# Shaping a minibinder against a bacterial DNA repair methyltransferase

The binder covered a helix near the C-terminus of bacterial methylated-DNA--protein-cysteine methyltransferase, along with the tail that follows it and neighbouring loops. This surface mixed leucine, alanine and tryptophan with charged glutamate and arginine side chains.

Target sequence: MFVVESPIGPLGVAVEGDVVVGVRFGAAPGPAAEHPAAAQLTAYFAGESTAFTVPVRMRGGSDFERAVWTEIAKIPYGEMMTYGAIATALGDPGAARAVGTACNHNPVPVIVPCHRVVGAGGRMVGFGGGLERKRRLLELEARVALTRAWS

The starting binder, 80 residues in three helices: SHSVPEFMREIEKLVREIEELIAEGAGENKKAIAEKLSRIEKILNELERFVKANGWDTPQIMEALEKYRQKLQELRRRAQ

Predicted complex (target, then binder):
Amino acid sequence: MFVVESPIGPLGVAVEGDVVVGVRFGAAPGPAAEHPAAAQLTAYFAGESTAFTVPVRMRGGSDFERAVWTEIAKIPYGEMMTYGAIATALGDPGAARAVGTACNHNPVPVIVPCHRVVGAGGRMVGFGGGLERKRRLLELEARVALTRAWS
Amino acid sequence: SHSVPEFMREIEKLVREIEELIAEGAGENKKAIAEKLSRIEKILNELERFVKANGWDTPQIMEALEKYRQKLQELRRRAQ
């Protein structure tokens, strides 16, 4: 595991070779690394990149949780989806609460963008890294989308 | 539902249409250009409301919106 500094605090990044297998908020001090994920996270938080291309392996999770994480991965930068919309996309429109639980169990937050999943009307309900970090991630993406357009 | 990228895609489309109309003849297309400029202004007003509703009305974001309003005024002057 190595550490990436960010505006939302230090991030612990777990890798197996080139593949990212975990991201943790509020990591203890630790070594930096020359891994592609470190460069991509740095560029993301600087507002210089809107996409991650590092390979990710989601470890664990039920079949339902893995389906949720797959749908979350499709949400474009600067976009948001509701818990209910994801539940409907999975063929289980009554499952919005279970979608929220799956989001909180996301082992690779930021790179797999569970922060882009919100409640009705854009309301922030939960996030594994806390609502302040979620707000800052959403604000960053909105600011970058706004400042890159029509220039 | 709307997002910042979606708002900006709509504006960019209208800007391209206005620039094409100006190139064809601004005087001949004056009414069509004015209607599209008005539509851009309405979208900017909606975007500002959306930004505020999400609590994203930071100085940086509000400055970017002001720059777009200035660009709209520049486009209006080019269309005269």
């Amino acid at each position: 595991m190595f550490v990436v500094e960010s505006p939302i605090g230090p991030l612990g990044v777990a890798v197996e070779g080139d593949v990212v297998v975990g991201v943790r908020f509020g990591a203890a001090p630790g070594p930096a690394a020359e891994h592609p994920a470190a460069a991509q996270l740095t560029a993301y938080f600087a507002g210089e990149s809107t996409a991650f291309t590092v390979p990710v392996r989601m470890r664990g999770g039920s079949d339902f949780e893995r389906a949720v994480w797959t749908e979350i991965a499709k949400i474009p930068y600067g976009e948001m989806m509701t818990y209910g919309a994801i539940a409907t996309a999975l063929g289980d429109p009554g499952a919005a609460r279970a979608v929220g639980t799956a989001c909180n169990h996301n082992p690779v937050p930021v790179i797999v963008p569970c922060h882009r999943v919100v409640g009705a009307g854009g309301r922030m309900v939960g996030f594994g890294g806390g609502l302040e970090r979620k707000r800052r991630l959403l604000e960053l993406e909105a600011r970058v989308a706004l400042t890159r357009a029509w220039s | 539902s709307h997002s910042v990228p979606e708002f900006m895609r709509e504006i960019e489309k209208l800007v391209r249409e206005i620039e094409e109309l100006i190139a064809e003849g601004a005087g001949e297309n004056k009414k069509a250009i004015a209607e599209k400029l008005s539509r851009i202004e309405k979208i900017l007003n909606e975007l500002e409301r959306f930004v505020k509703a999400n609590g994203w009305d930071t100085p940086q974001i509000m400055e970017a919106l002001e720059k777009y309003r200035q660009k709209l005024q520049e486009l209006r002057r080019r269309a005269q």

Every structure and effect described here was predicted by computer and judged at the interface, with nothing measured in the laboratory. Each variant was built on the best design so far, called the template. Of the residues named below, those numbered 77 or higher belong to the target and the rest to the binder.

## The target helix and its neighbouring loops

The first variant changed leucine 47 to valine in the binder's second helix and leucine 65 to phenylalanine in its third. Leu65 had rested against the target's Leu146, which Leu47 only grazed. The result was a large predicted loss.

Phe65 still met Leu146, but the binder's Ala64 lost that contact and Val4 left the target's Ala142. The larger ring may have displaced its neighbours, although shortening residue 47 could also have loosened the binder's core.

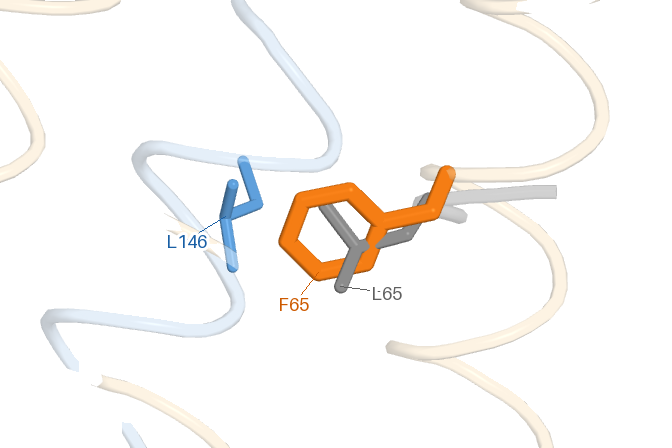
Leucine 65 to phenylalanine beside the target's Leu146, with the old side chain in gray, the new one in orange and the target in blue. Each close-up shows one of several predicted models, with close polar atoms joined by dashes; the text follows the consensus of the predictions, so the two can differ.

Next came asparagine 54 to arginine, in the second helix, and tryptophan 56 to leucine, in the following loop. Asn54 had hardly reached the target's Met80 and Gly122, while Trp56 lay across Met80, Leu138, Glu139 and Ala142. The pair was expected to help and became the template.

Arg54 settled against Met80 and Gly122, and Leu56 kept Leu138 and Glu139. The binder's Ile61 picked up Ala142, while Leu65 left Leu146. Arginine's long side chain plausibly reached the target loops as the smaller leucine made room, but neither swap was tested alone.

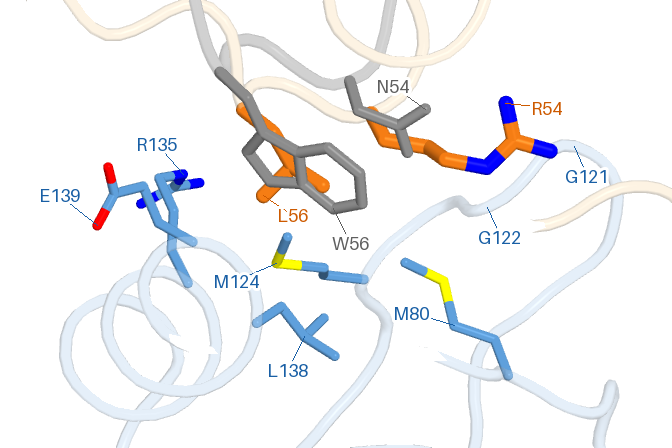
Tryptophan 56 to leucine and asparagine 54 to arginine, near the target's Met80, Gly122, Leu138 and Glu139.

## Around the target's Leu146 and Trp150

Methionine 8 to valine, in the first helix, was paired with lysine 71 to tyrosine, in the third. Met8 had touched the target's Leu146 and Ala149, and Lys71 lay along Trp150, hydrogen bonding to its backbone. These swaps were expected to hurt badly.

Val8 reached only Leu146, and Tyr71 stayed against Trp150 without the hydrogen bond. The binder's Ile11 and Glu12 also let go of Trp150. A short, branched valine may have supported the target's tail less well than methionine.

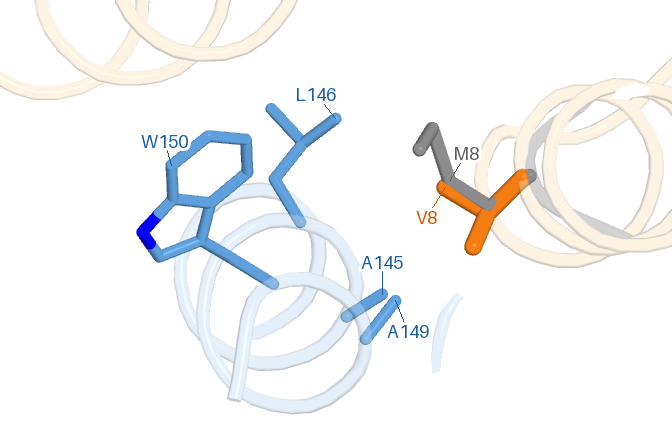
Methionine 8 to valine, with the target's Ala145, Leu146, Ala149 and Trp150.

A single swap in the third helix took tyrosine 68 to phenylalanine. Tyr68 had leaned on the target's Leu146 and Trp150 and hydrogen bonded to the backbone of Leu146 and Ala149. Predicted binding was about the same, and the template kept tyrosine.

Phe68 gave up the hydrogen bonds but contacted Leu146, Ala149 and Trp150. The ring therefore seemed to matter more than the hydroxyl. An interface hydrogen bond often adds little, because its partners must first give up bonds to water.

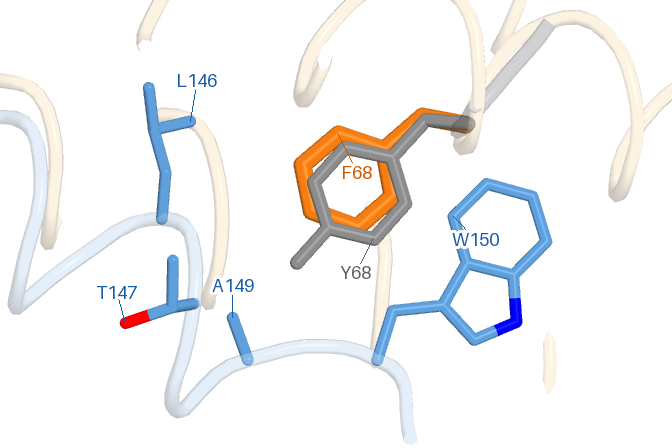
Tyrosine 68 to phenylalanine among the target's Leu146, Thr147, Ala149 and Trp150.

Another variant combined valine 4 to leucine with isoleucine 40 to aspartate. Val4, in the first helix, had sat against the target's Ala142, Ala145 and Leu146, while Ile40, in the second, just brushed Trp150. A large predicted loss followed.

The binder could not be placed reliably on the target, so no new contacts could be read. Charge at a formerly hydrophobic position may have disturbed the fold, or leucine may have crowded the target helix.

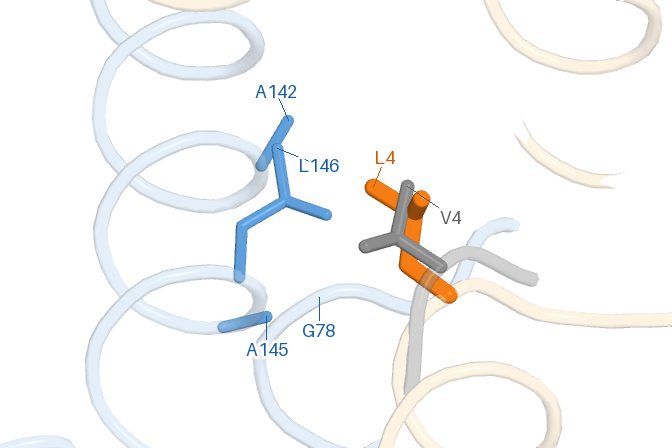
Valine 4 to leucine, with the target's Gly78, Ala142, Ala145 and Leu146.

Alanine 64 to leucine was tried alone. From the third helix, Ala64 had touched only the target's Leu146. This was a predicted gain, and Leu64 entered the template.

Leu64 contacted both Arg143 and Leu146, and the binder's Leu65 returned to Leu146. The longer side chain probably filled space that alanine had left open. Although arginine ends in a charge, its hydrocarbon stem offers a good surface for a leucine.

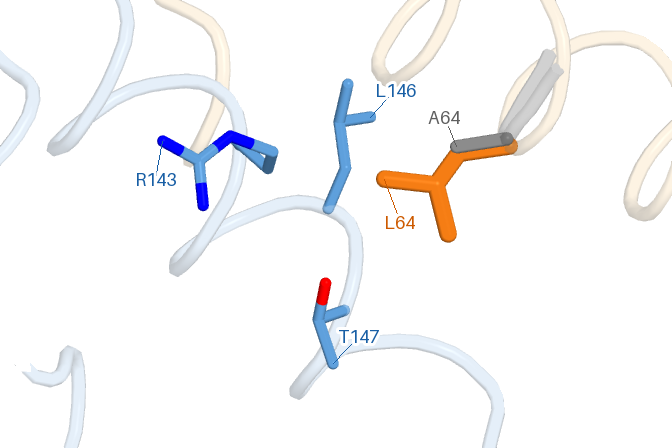
Alanine 64 to leucine beside the target's Arg143, Leu146 and Thr147.

Methionine 8 to tryptophan then came with tyrosine 68 to tryptophan. Both old residues had touched the target's Leu146 and Ala149, with Tyr68 also bonding to their backbone and meeting Trp150. The combination was expected to hurt substantially.

Trp8 kept only Ala149, and Trp68 kept its neighbours without the hydrogen bonds. The binder's Phe50 gained the target's Met80, but Glu12 lost Ala149 and its bond to Trp150. Two bulky rings may have been more than this region could accommodate.

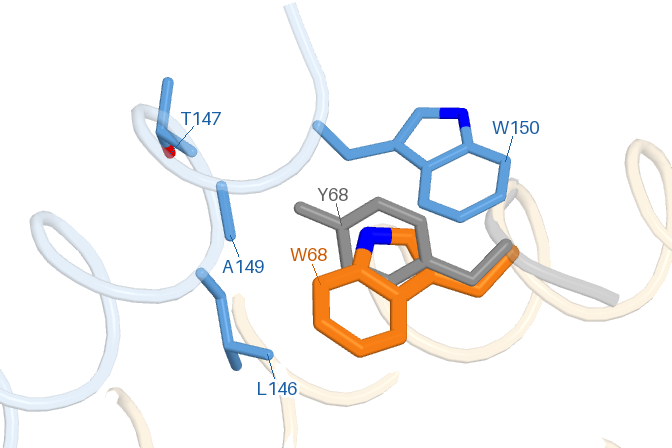
Tyrosine 68 to tryptophan, with the target's Leu146, Thr147, Ala149 and Trp150.

The next swaps were glutamate 12 to tryptophan and leucine 64 to phenylalanine. Glu12, in the first helix, had lain against the target's Ala149 and Trp150, bonding to the latter's backbone, while Leu64 spanned Arg143 and Leu146. The predicted loss was large.

Trp12 kept both neighbours but bonded to the backbone of Ala149 instead, and Phe64 traded Arg143 for Thr147. The binder's Lys67 gained Trp150, yet Ile11 and Val15 lost it and Leu65 left Leu146. The added bulk apparently came at the expense of existing contacts.

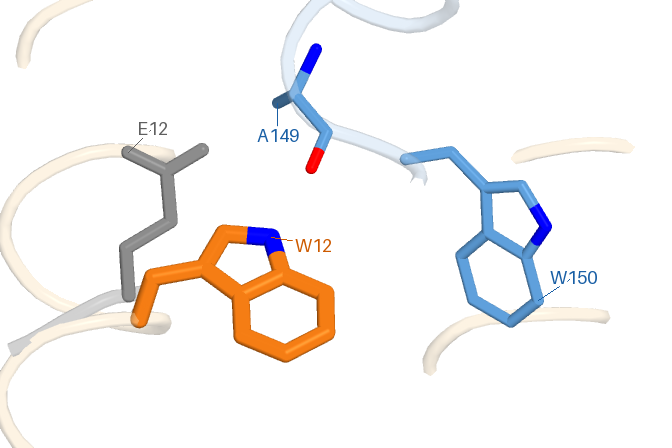
Glutamate 12 to tryptophan beside the target's Ala149 and Trp150.

## The target's charged side chains and the loop at Met80

One variant joined valine 15 to aspartate, glutamine 60 to histidine and isoleucine 61 to histidine. In the first helix, Val15 had touched the target's Trp150. In the third, Gln60 met Arg143, and Ile61 nestled among Glu139, Ala142, Arg143 and Leu146. Together they brought a large predicted loss.

All three kept their neighbours, and new hydrogen bonds ran from Asp15 to Trp150 and from His61 to the backbone of Glu139 and Arg143. However, Val4 lost Ala142, and Glu12 lost Ala149 and its bond to Trp150. Burying polar groups at formerly hydrophobic positions probably cost more than the new bonds returned.

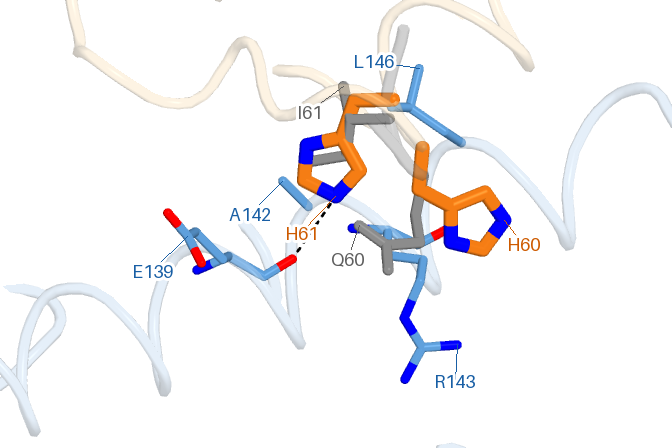
Isoleucine 61 to histidine and glutamine 60 to histidine, with the target's Glu139, Ala142, Arg143 and Leu146.

Arginine 9 to histidine accompanied glutamine 60 to tyrosine. Arg9, in the first helix, had formed a salt bridge with the target's Glu79, and Gln60 rested on Arg143. This variant was expected to hurt.

His9 made no lasting target contact, Tyr60 remained on Arg143, and the binder's Ile61 lost Ala142. The missing salt bridge was a plausible cause, since histidine is shorter than arginine and mostly uncharged, but the tyrosine may have contributed.

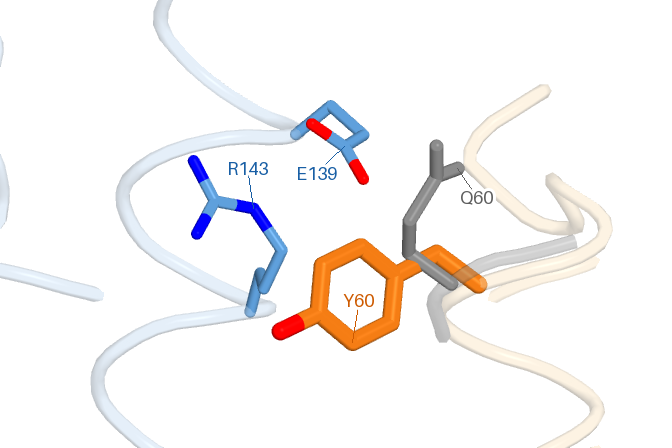
Glutamine 60 to tyrosine near the target's Glu139 and Arg143.

Arginine 54 to serine was combined with threonine 58 to arginine. Arg54 had covered the target's Met80 and Gly122, while Thr58, in the binder's loop, touched and hydrogen bonded to Glu139. The outcome was a large predicted loss.

Ser54 only skimmed Gly121, Gly122 and Met124. Arg58 touched Glu139 without a hydrogen bond or salt bridge, although Gln60 gained a bond to Arg143. Lost reach at 54 and lost bonding at 58 may both have mattered. Placing opposite charges side by side did not ensure that they paired.

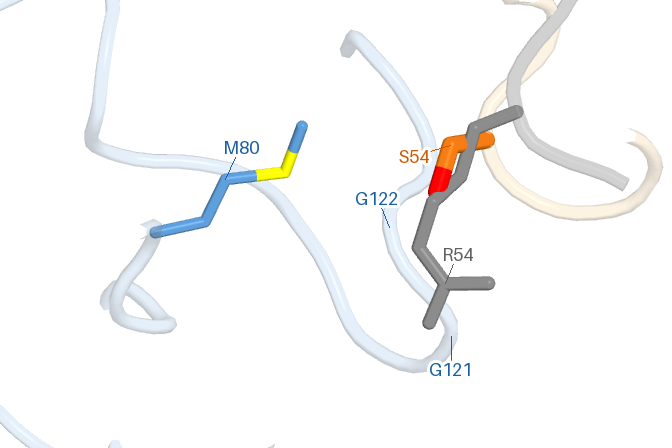
Arginine 54 to serine, with the target's Met80, Gly121 and Gly122.

## Along the length of the target helix

Methionine 8 to glutamine and leucine 56 to isoleucine acted at opposite ends of the target helix. Met8 had contacted Leu146 and Ala149, and Leu56 had contacted Leu138 and Glu139. A predicted loss resulted.

Ile56 preserved leucine's contacts, but Gln8 held only Ala149. The binder's Ile11 and Val15 came away from Trp150, and Glu12 lost its bond there. This pattern suggested, without proving, that polar glutamine replaced methionine poorly despite its similar length.

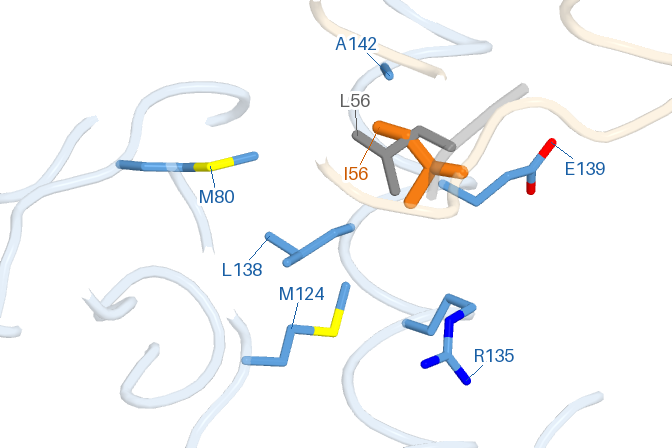
Leucine 56 to isoleucine near the target's Met80, Leu138, Glu139 and Ala142.

Serine 3 to arginine was tried with leucine 64 to aspartate. Ser3, just before the first helix, had touched the target's Glu79, and Leu64 lay against Arg143 and Leu146. The swaps were expected to hurt severely.

No trustworthy arrangement of the complex emerged, so contacts could not explain the result. Each new charge had a possible partner nearby, but aspartate, which also favors helices less than leucine, may have been ill suited beside Leu146.

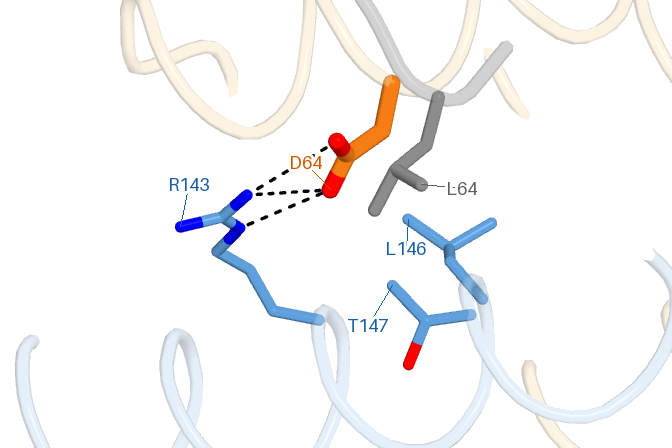
Leucine 64 to aspartate, with the target's Arg143, Leu146 and Thr147.

Proline 5 to threonine, leucine 56 to methionine and lysine 71 to arginine came together. Pro5, early in the first helix, had met the target's Gly78 and Ala145. Leu56 touched Leu138 and Glu139, and Lys71 touched Trp150. The set gave a predicted loss.

Met56 added Ala142 while the binder's Ile61 lost it, and Arg71 bonded to the backbone of Trp150. Thr5 made only glancing contacts, so the loss of proline's close fit may have outweighed those additions.

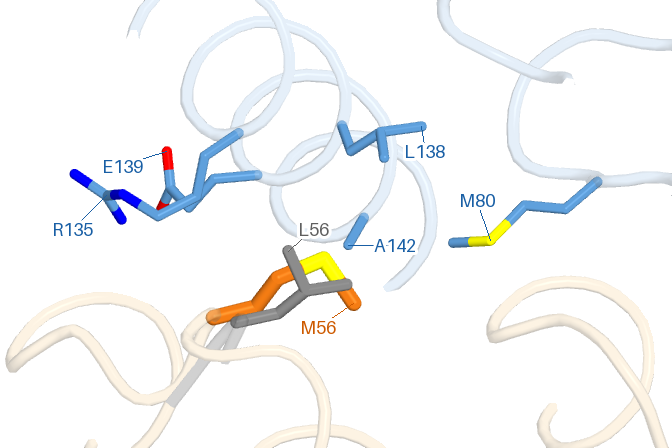
Leucine 56 to methionine among the target's Met80, Arg135, Leu138, Glu139 and Ala142.

Alanine 53 to leucine was paired with isoleucine 61 to leucine. Ala53, in the second helix, had no persistent target contact, whereas Ile61 met Glu139, Ala142, Arg143 and Leu146. The prediction hardly moved, and the template stayed.

Leu53 also found no steady partner. Leu61 kept all but Glu139, and Gln60 left Arg143. Position 61 seemed to accept a differently branched hydrophobic side chain.

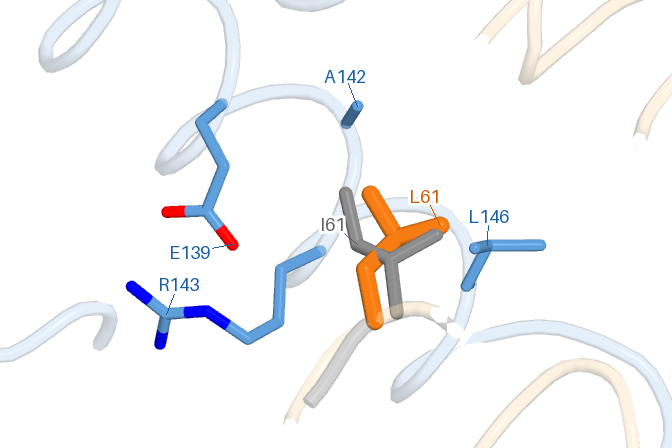
Isoleucine 61 to leucine, with the target's Glu139, Ala142, Arg143 and Leu146.

Isoleucine 61 to valine, made alone, shortened that same side chain between the target's Glu139 and Leu146. It was expected neither to help nor to hurt, and isoleucine was retained.

Val61 touched only Glu139 and Arg143. Reaching Ala142 and Leu146 from this position appeared dispensable, perhaps because other binder residues already covered them.

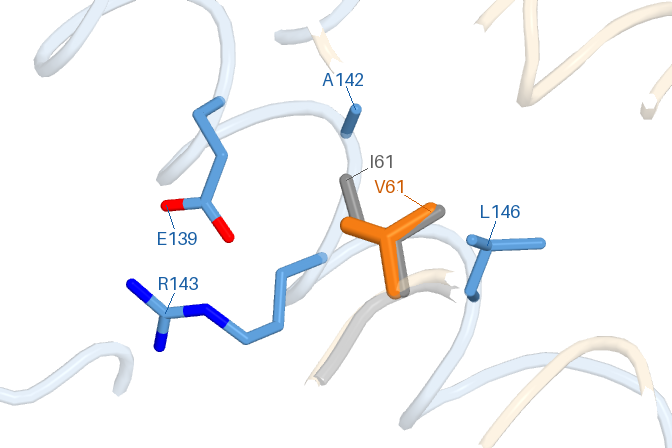
Isoleucine 61 to valine beside the target's Glu139, Ala142, Arg143 and Leu146.

## Where the target helix meets its tail

Valine 15 to alanine, leucine 65 to isoleucine and tyrosine 68 to phenylalanine were combined. Val15 had touched the target's Trp150, and Leu65 its Leu146. Tyr68 contacted both, plus Ala149, and bonded to the backbone of Leu146 and Ala149. The variant was a predicted gain, and all three swaps were kept.

Ala15 still met Trp150, Phe68 lay against Leu146 and Trp150, and Ile65 had no stable target contact. The binder's Leu47 now reached Leu146, while Val4 lost Ala142 and Glu12 lost Ala149. These contacts did not readily explain the gain. Phe68 alone had been neutral in an earlier template, so the other swaps, or the combination, may have let the helices settle better.

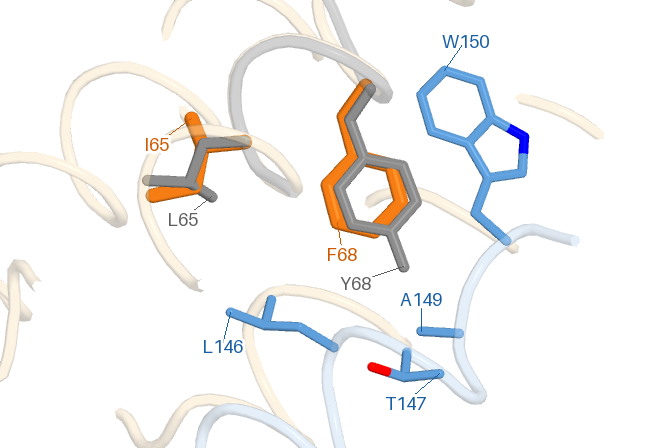
Tyrosine 68 to phenylalanine and leucine 65 to isoleucine, with the target's Leu146, Thr147, Ala149 and Trp150.

## The whole interface

That variant was the best overall, a large predicted gain over the start with a confidently modelled interface. It differed from the starting binder by Ala15, Arg54, Leu56, Leu64, Ile65 and Phe68.

Final sequence: SHSVPEFMREIEKLAREIEELIAEGAGENKKAIAEKLSRIEKILNELERFVKARGLDTPQIMELIEKFRQKLQELRRRAQ

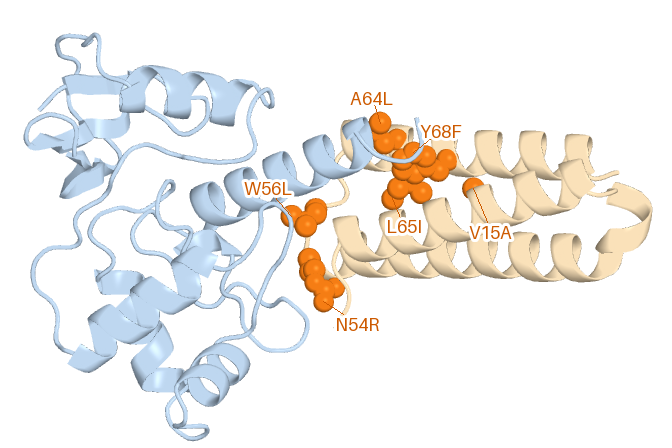
The final complex, with the target in pale blue, the binder in pale orange and side chains that differ from the start as orange spheres.

The predictions favored a hydrophobic cradle around the target's Leu146, formed by the binder's Val4, Met8, Leu47, Ile61, Leu64 and Phe68. Leucine at 64 was the only gain isolated by a single swap. Position 61 accepted isoleucine, leucine or valine, and the ring at 68 did not need a hydroxyl. That ring also joined Ile11, Glu12, Ala15 and Lys71 around the target's Trp150.

Toward the edges, the predictions favored a long arginine at 54 against the target's Met80 and Gly122, together with leucine at 56 against Leu138 and Glu139. The preferred designs also retained Pro5 against Gly78, the salt bridge from Arg9 to Glu79, and the hydrogen bond from Thr58 to Glu139.

The predictions disfavored variants that replaced Met8, put tryptophan at 12 or 68 or phenylalanine at 64 or 65, or introduced polar groups at 15, 40, 61 or 64. Each of those swaps came with others, so individual blame remained uncertain. Overall, the modelled interface preferred well-fitted, moderately sized hydrophobic side chains at its centre, with charges kept to the rim.